# Refining a Minibinder Against an SRPBCC Domain, One Swap at a Time

The target is a ligand-binding SRPBCC domain-containing protein from Cytophagales; the sequence shown may be one domain of it. The binder is a 93-residue minibinder.

Target sequence: MNFKITTTVSTPFRQVFRLFTKELFIKLSPPFPRLKLLRFDGSNTQDHVAVELDFLLFKQEWESVIVEKKESKEEIYFIDEGIKLPFFLKKWKHKHRIIQKDSKQAEIIDEIEFETPFKPLDILLYPILYFQFAYRKPIYQKVFGKEKTN

Starting binder sequence: SIREDLEEALKEAEEYGVTDESLERFLREHGEGGDDDELFEFDEEVSPEELFFNALSMFLDMIGDDPENREVIEELAEKYPILRRAYERYKSR

Here is the predicted structure of the unmutated complex.
Amino acid sequence: MNFKITTTVSTPFRQVFRLFTKELFIKLSPPFPRLKLLRFDGSNTQDHVAVELDFLLFKQEWESVIVEKKESKEEIYFIDEGIKLPFFLKKWKHKHRIIQKDSKQAEIIDEIEFETPFKPLDILLYPILYFQFAYRKPIYQKVFGKEKTN
Amino acid sequence: SIREDLEEALKEAEEYGVTDESLERFLREHGEGGDDDELFEFDEEVSPEELFFNALSMFLDMIGDDPENREVIEELAEKYPILRRAYERYKSR
């Protein structure tokens, strides 16, 4: 399963990337499940991010590692892959893209690829995960400014 | 939509053999006195019944406060006993 969510912001791409920090990561967290940050190394290759997810009746751990990072003239991206995943995931890959749109604007693109242990779970989890990442859009726009047409 | 996603998932689960009956059998085989919470383990190979029931419970936690969604859930729970079990648990918290 895969999906992509694009958010346009009124901040240039390098400035957006500089603020892809631990603080932003925490702000992007949806209200449920509650997230406790366990480890945040950064976005360089071999950096780890680990969280504890607190569902009402149980807790799950999620740990990812940055497997690739690349900077070009108009794009910065990094890719994380899950190495310790909640019970409902077998594979997780998240490509974070920040692309210069024009002199004042950037696009933040969250590209998600995931697999679950079996197909009925794919169906339930897709809208859940889509919502979790769509939740980021207003937060990105609050932090970096809303899209402008002029 | 919520209805389409929920109904499709429930139908696919039945085709996989995951039903309220298969869940109940799993619970009897793995727990005296049967507490559904005893099925939620973190780091073991998890049965299809546990996986689906836990995911269904998470789905209800996410969407169940919306009255329009509750109407859909109650309608589908008449057709799918495993959803009824999950919804009764959701309501009891």

All structures and binding outcomes described here were computed, not measured in the laboratory.

## The site

The binder faced a largely nonpolar patch. One part was a helical stretch of the target: Lys119, Pro120, Leu121, Ile123, Leu124, Leu125, Pro127, Ile128 and Phe131. Around it lay loop residues, many of them aromatic: Phe32, Phe55, Leu56, Leu57, Phe58, Phe87, Phe88, Pro117 and Phe118.

Two binder helices did most of the work. Helix 1 placed Asp5, Glu8, Ala9, Glu12, Ala13 and Tyr16 along the target's helical stretch, with Glu12 also forming a salt bridge to the target's Lys119. Helix 3 ran from Pro48 to Met62 in the contact list and reached both the helical stretch and the aromatic loops.

Each mutant below was compared with the baseline, meaning the best design up to that point. The starting binder was the first baseline.

## A9V

This swap replaced a small helix 1 alanine with the bulkier valine. The A9V mutant was predicted to bind more loosely than the baseline, so Ala9 stayed. In the baseline, Ala9 sat against the target's Ile123 and Leu124. The mutant's predicted pose was too uncertain for Val9's contacts to be read. One inference is that the extra bulk was hard to fit so close to those two side chains.

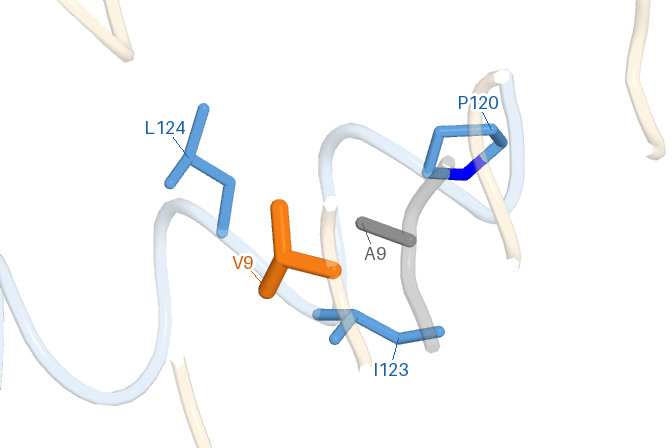
Close-up of A9V, with the old side chain in gray, the new one in orange and the target's Pro120, Ile123 and Leu124 in blue. In every panel, a dashed line is a polar contact in that particular model; a bond that most other predictions lack is treated as absent in the text.

## L51Q

Here a helix 3 leucine became glutamine, similar in length but polar. Predicted binding affinity turned out higher following L51Q, and the mutant became the new baseline. Leu51 had rested against the target's Phe87, Pro117 and Phe118; Gln51 kept all three and added Leu121. That extra neighbor may have helped, but the contacts do not fully explain why a polar residue did better beside nonpolar ones.

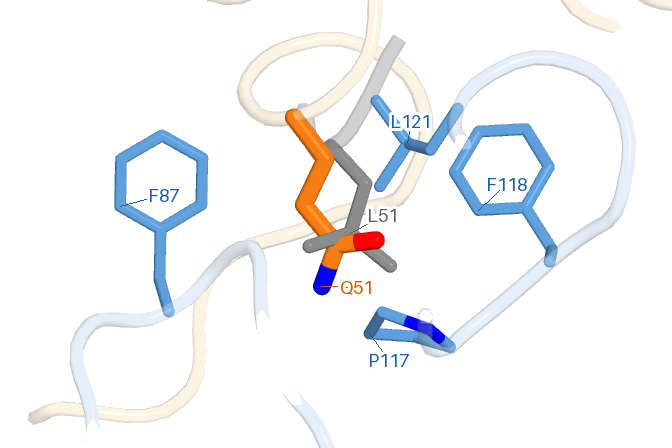
Close-up of L51Q beside the target's Phe87, Pro117, Phe118 and Leu121.

## D61M

Asp61, near the end of helix 3, was exchanged for methionine, which is longer and uncharged. Introduced into the baseline, D61M produced no net change in predicted binding to the target, and Asp61 was retained. The aspartate had made only slight contact with the target's Phe32. Met61 met Phe32 more fully and also reached Leu56. The added nonpolar contact brought no predicted benefit, which suggests that this position had little influence.

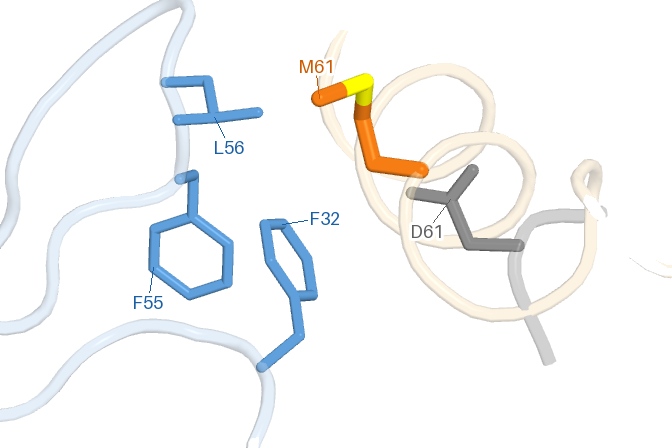
Close-up of D61M, with the target's Phe32, Phe55 and Leu56.

## D5I and L39E

This mutant carried two swaps: aspartate to isoleucine at position 5 in helix 1, and leucine to glutamate at position 39 in a loop. It was predicted to bind more tightly than the baseline, and both swaps were carried forward. Asp5 had touched the target's Ile123 and Pro127 only lightly, whereas Ile5 settled firmly against Pro127. Residue 39 had no lasting target contact before or after. Replacing a charge with a nonpolar side chain plausibly suited this nonpolar spot, but the swaps were not tested separately, so the gain belongs to the pair.

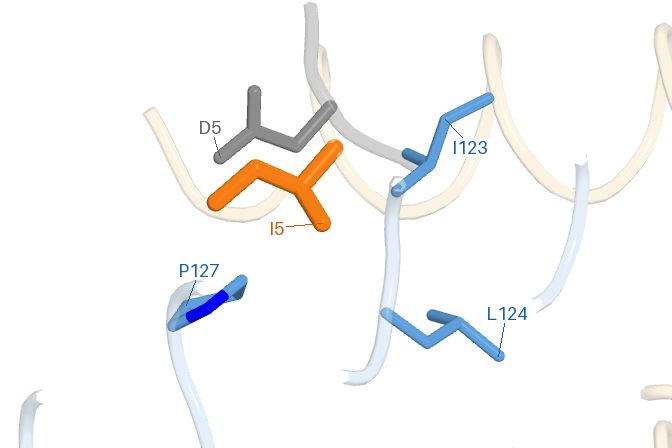
Close-up of D5I, with the target's Ile123, Leu124 and Pro127.

## L56G

In the middle of helix 3, leucine was cut back to glycine, which has no side chain beyond a hydrogen. Predicted binding affinity turned out much lower following L56G, and the baseline stood. Leu56 had been in contact with the target's Leu124. The mutant gave no dependable pose, so its new contacts are unknown. The likely reasons are the loss of that nonpolar side chain and the flexibility that glycine tends to bring to a helix.

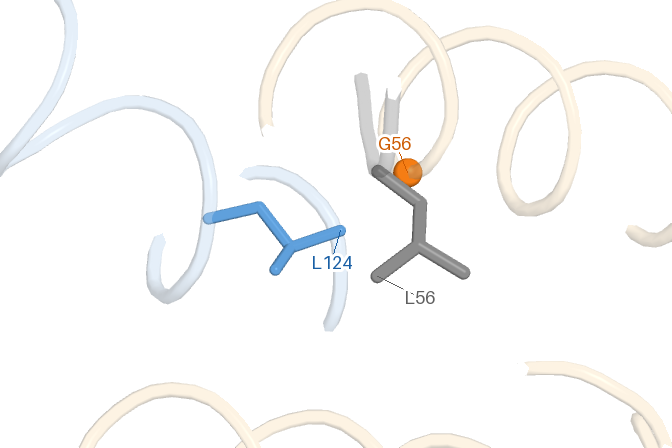
Close-up of L56G near the target's Leu124.

## A13V and Y16I

Two helix 1 residues changed together: Ala13 became valine, and Tyr16 became isoleucine. Introduced into the baseline, the pair produced a large loss in predicted binding to the target, and neither was kept. Val13 still met the target's Pro120, as Ala13 had. Tyr16 had lain against Phe118; Ile16 touched both Phe118 and Pro120. Elsewhere, the binder's Gln51 lost Pro117 and its Asp61 lost Phe32. The loss of tyrosine's large aromatic ring may have contributed, but the two swaps cannot be separated.

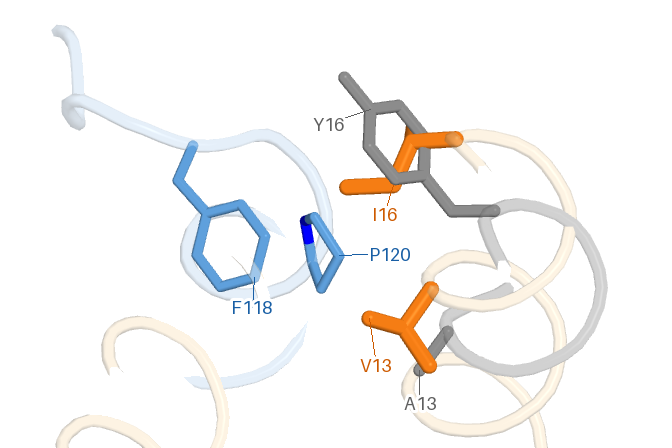
Close-up of A13V and Y16I around the target's Phe118 and Pro120, with the old binder laid onto the new pose.

## D37Y

A loop aspartate was replaced by tyrosine, a large aromatic residue. The D37Y mutant was predicted to bind about as well as the baseline, which therefore stayed unchanged. Neither Asp37 nor Tyr37 held a steady contact with the target. A position so detached from the interface would be expected to matter little, whatever its side chain.

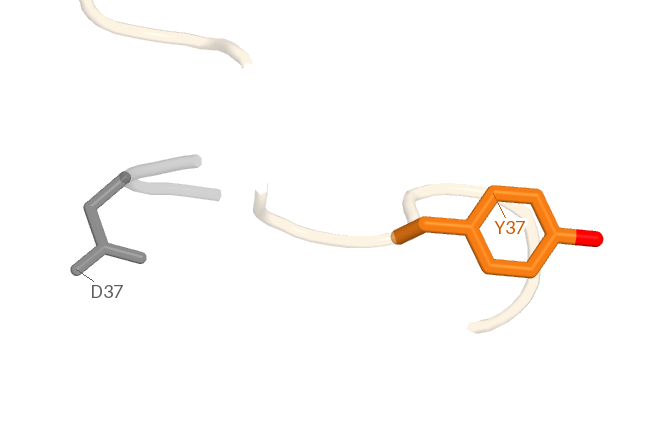
Close-up of D37Y, with the old binder laid onto the new pose and no target residue near enough to be drawn.

## F52W and A55G

Both swaps fell in helix 3: phenylalanine to the larger tryptophan at position 52, and alanine to glycine at position 55. Predicted binding affinity turned out much lower following the double swap, and the baseline was kept. Phe52 had contacted the target's Pro120 and Leu124, and Ala55 had also met Leu124. No reliable contacts could be read for the mutant. Tryptophan's added size and glycine's flexibility are both plausible causes, and this test cannot divide the blame.

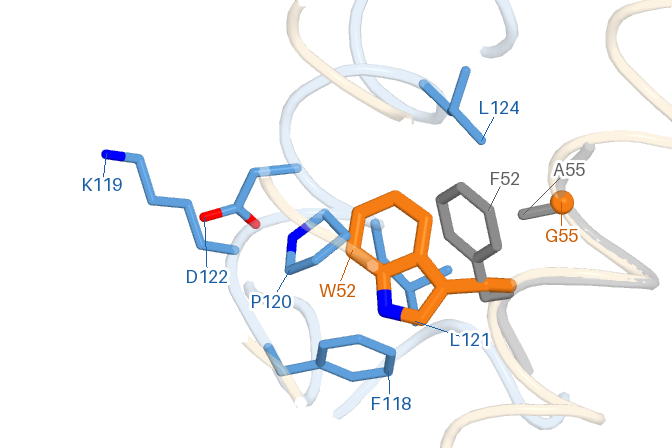
Close-up of F52W and A55G, with the mutant laid onto the earlier pose and target residues including Phe118, Pro120, Leu121 and Leu124.

## A13W and Q51W

This mutant placed tryptophan at two positions, 13 in helix 1 and 51 in helix 3. Introduced into the baseline, the pair produced a large loss in predicted binding to the target, so Ala13 and Gln51 remained. Ala13 had touched the target's Pro120, while Gln51 had met Phe87, Pro117, Phe118 and Leu121. The mutant's pose was not dependable enough to show what replaced those contacts. Two much larger side chains may have been too bulky for the interface, though either one could have been chiefly responsible.

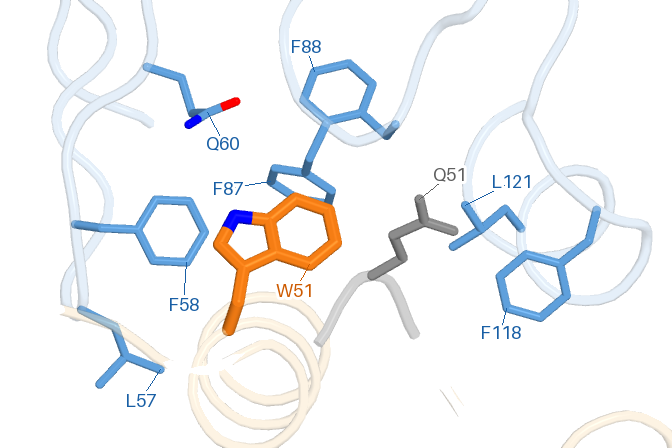
Close-up of Q51W, with the mutant laid onto the earlier pose and target residues including Phe58, Phe87, Phe118 and Leu121.

## D61T

Position 61 was changed again, this time from aspartate to threonine, which is polar but uncharged. The D61T mutant was predicted to bind on par with the baseline, and Asp61 stayed. Both residues contacted the target's Phe32. As with methionine at this position, the change in side chain seemed to matter little.

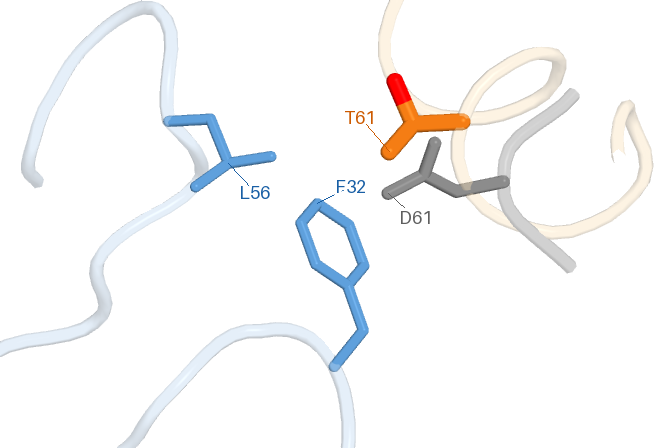
Close-up of D61T near the target's Phe32 and Leu56.

## E8S and D61E

Glutamate became the smaller, uncharged serine at position 8 in helix 1, while Asp61 became glutamate, which keeps the negative charge on a longer side chain. Predicted binding affinity turned out essentially unchanged following the two swaps, and the baseline was kept. Ser8 still met the target's Ile123, as Glu8 had, and Glu61 still met Phe32. The preserved contacts fit the flat result, although opposing small effects could be hidden in a pair.

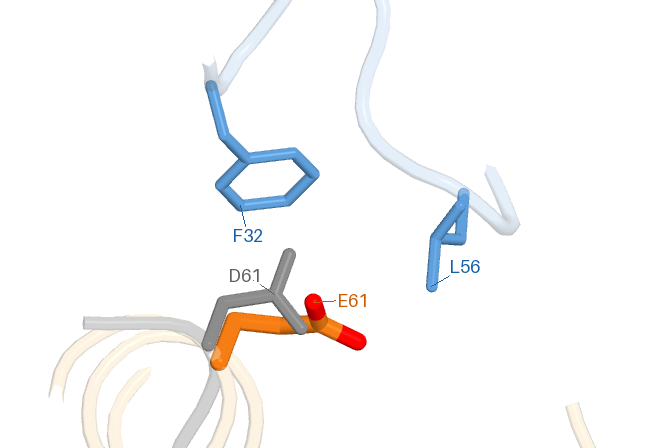
Close-up of D61E near the target's Phe32 and Leu56.

## N54L and A55V

Two neighboring helix 3 residues became more nonpolar: asparagine to leucine at position 54, and alanine to valine at position 55. Introduced into the baseline, the pair produced a large gain in predicted binding to the target and became the new baseline. Asn54 had met the target's Phe58 and Phe87; Leu54 added Leu57. Ala55 had met only Leu124, whereas Val55 reached Phe87, Phe88, Leu121, Leu124 and Leu125. Larger nonpolar side chains plausibly suited this greasy surroundings, but the gain belongs to the two together.

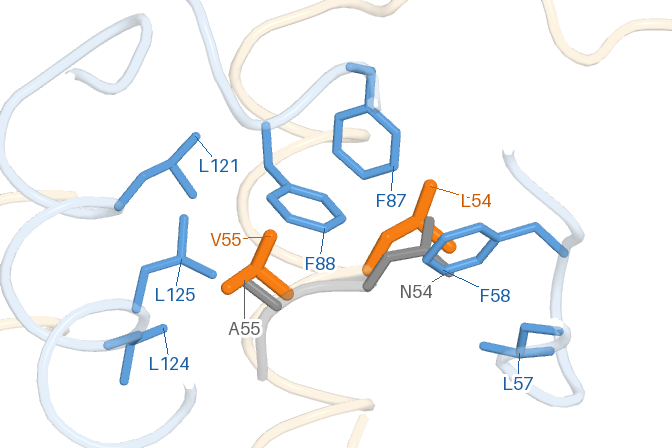
Close-up of N54L and A55V among the target's Leu57, Phe58, Phe87, Phe88, Leu121, Leu124 and Leu125.

## I5L and L54N

In helix 1, Ile5 became leucine, its close relative; in helix 3, Leu54 went back to the asparagine of the starting binder. The mutant was predicted to bind more loosely than the baseline, which was retained. Leu5 made only light contact with the target's Ile123, Leu124 and Pro127, where Ile5 had sat firmly against Pro127. Asn54 kept Phe58 and Phe87 but lost Leu57. The binder's Met62 gained Pro127, evidently without making up the difference. Weaker nonpolar contact at either position could account for the loss.

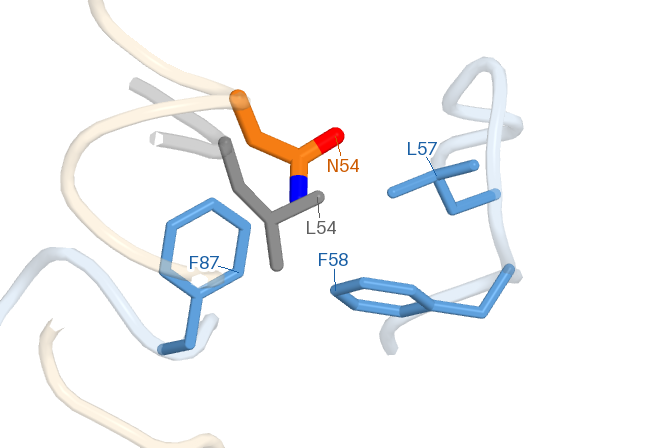
Close-up of L54N beside the target's Leu57, Phe58 and Phe87.

## F40I and F42V

Two loop phenylalanines were replaced by smaller nonpolar residues, isoleucine at position 40 and valine at position 42. Predicted binding affinity turned out unchanged following the pair, and the baseline stood. Neither phenylalanine had held a steady target contact. Ile40 now touched the target's Leu57 and formed a backbone-to-backbone hydrogen bond with it, while Val42 met Phe58 and Phe87. Nearby, the binder's Glu39 contacted Lys59 but also came close to Asp54, which has the same charge. That repulsion may have offset some of the new contact.

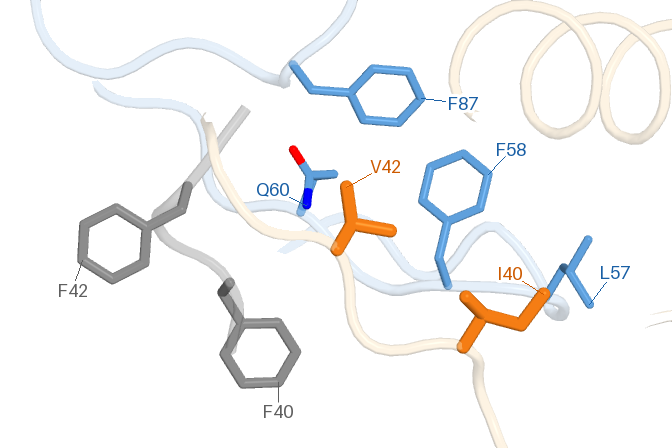
Close-up of F40I and F42V near the target's Leu57, Phe58, Gln60 and Phe87, with the old binder laid onto the new pose.

## E38R and F40I

This mutant reversed the charge at loop position 38, from glutamate to arginine, and again placed isoleucine at position 40. Introduced into the baseline, the pair produced no net change in predicted binding to the target, and neither swap was adopted. Neither original residue had a steady target contact, and both replacements only grazed the target's Leu57 and Phe58. Such slight contacts would be expected to add little.

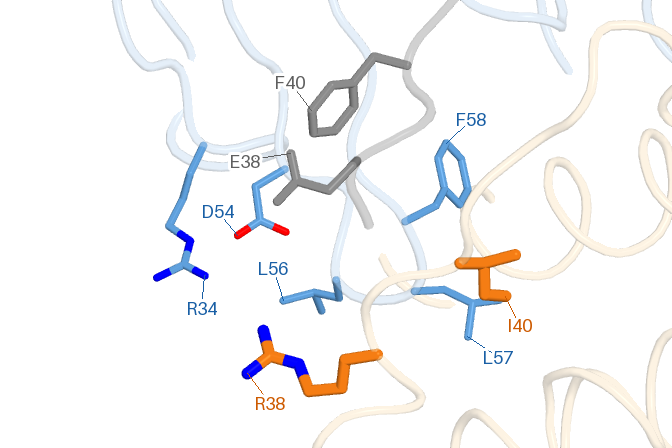
Close-up of E38R and F40I, with the old binder laid onto the new pose and target residues including Asp54, Leu57 and Phe58.

## E38R and S57H

Arginine appeared again at position 38, now alongside a helix 3 swap from serine to the larger histidine at position 57. The mutant was predicted to bind on par with the baseline, which stayed in place. Arg38 touched the target's Leu57 only lightly. Ser57 had done the same, and His57 made fuller contact with that leucine. One firmer contact at this spot was apparently not enough to shift the prediction.

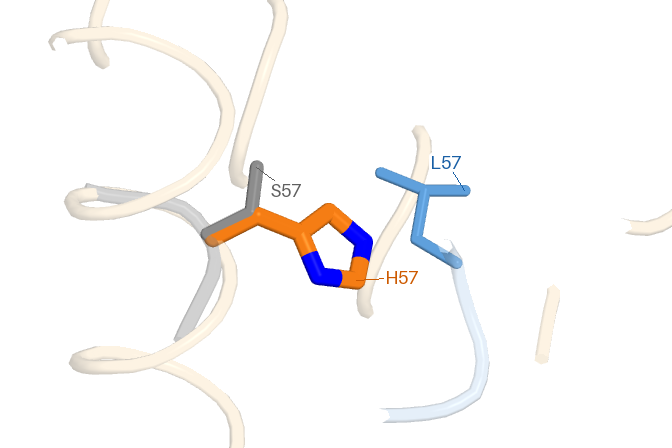
Close-up of S57H beside the target's Leu57.

## The best design

The best design overall was the N54L and A55V mutant, which also carried L51Q, D5I and L39E from earlier rounds. It was predicted to bind far better than the starting binder, with a confidently modelled interface.

Final binder sequence: SIREILEEALKEAEEYGVTDESLERFLREHGEGGDDDEEFEFDEEVSPEEQFFLVLSMFLDMIGDDPENREVIEELAEKYPILRRAYERYKSR

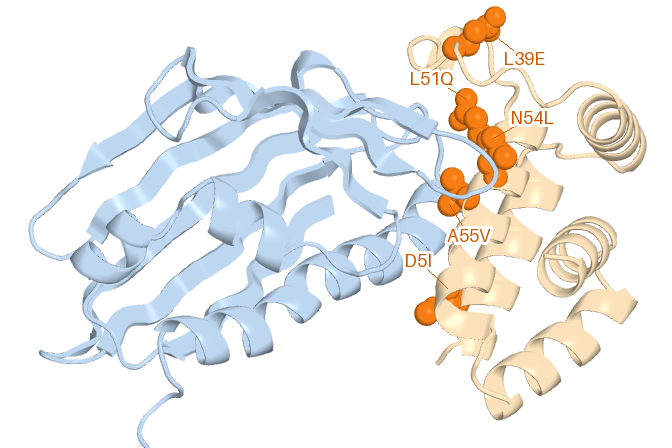
The whole final complex, with the target in pale blue, the binder in pale orange and the side chains that differ from the start as orange spheres.

## What this target wants from a binder

The predictions favor a binder that fills the nonpolar site closely without overcrowding it. Helix 3 offered the clearest lessons. Leucine at 54 and valine at 55 were favored as a pair, beside the target's aromatic loops and helical stretch. Leucine at 56 appears important, since glycine there was predicted to be very costly. Glutamine was favored over leucine at 51, a reminder that a polar side chain can suit a mostly nonpolar site.

On helix 1, the predictions favor keeping alanine at 9, where valine did worse. Isoleucine at 5, facing Pro127, looks favorable, though it was only ever tested alongside other swaps. Alanine at 13, tyrosine at 16 and phenylalanine at 52 are best kept for now, because the double mutants that altered them were predicted to do much worse, even if the responsible swap is unclear.

Position 61 tolerated methionine and threonine alone, and glutamate in a pair, without a predicted change. Changes at loop positions 37, 38, 40 and 42 likewise brought no predicted gain, even when they created new contacts. What to avoid, then, is glycine at 56, extra bulk at 9 and, more tentatively, tryptophan at 13, 51 or 52. A longer contact list alone is no guarantee of tighter predicted binding.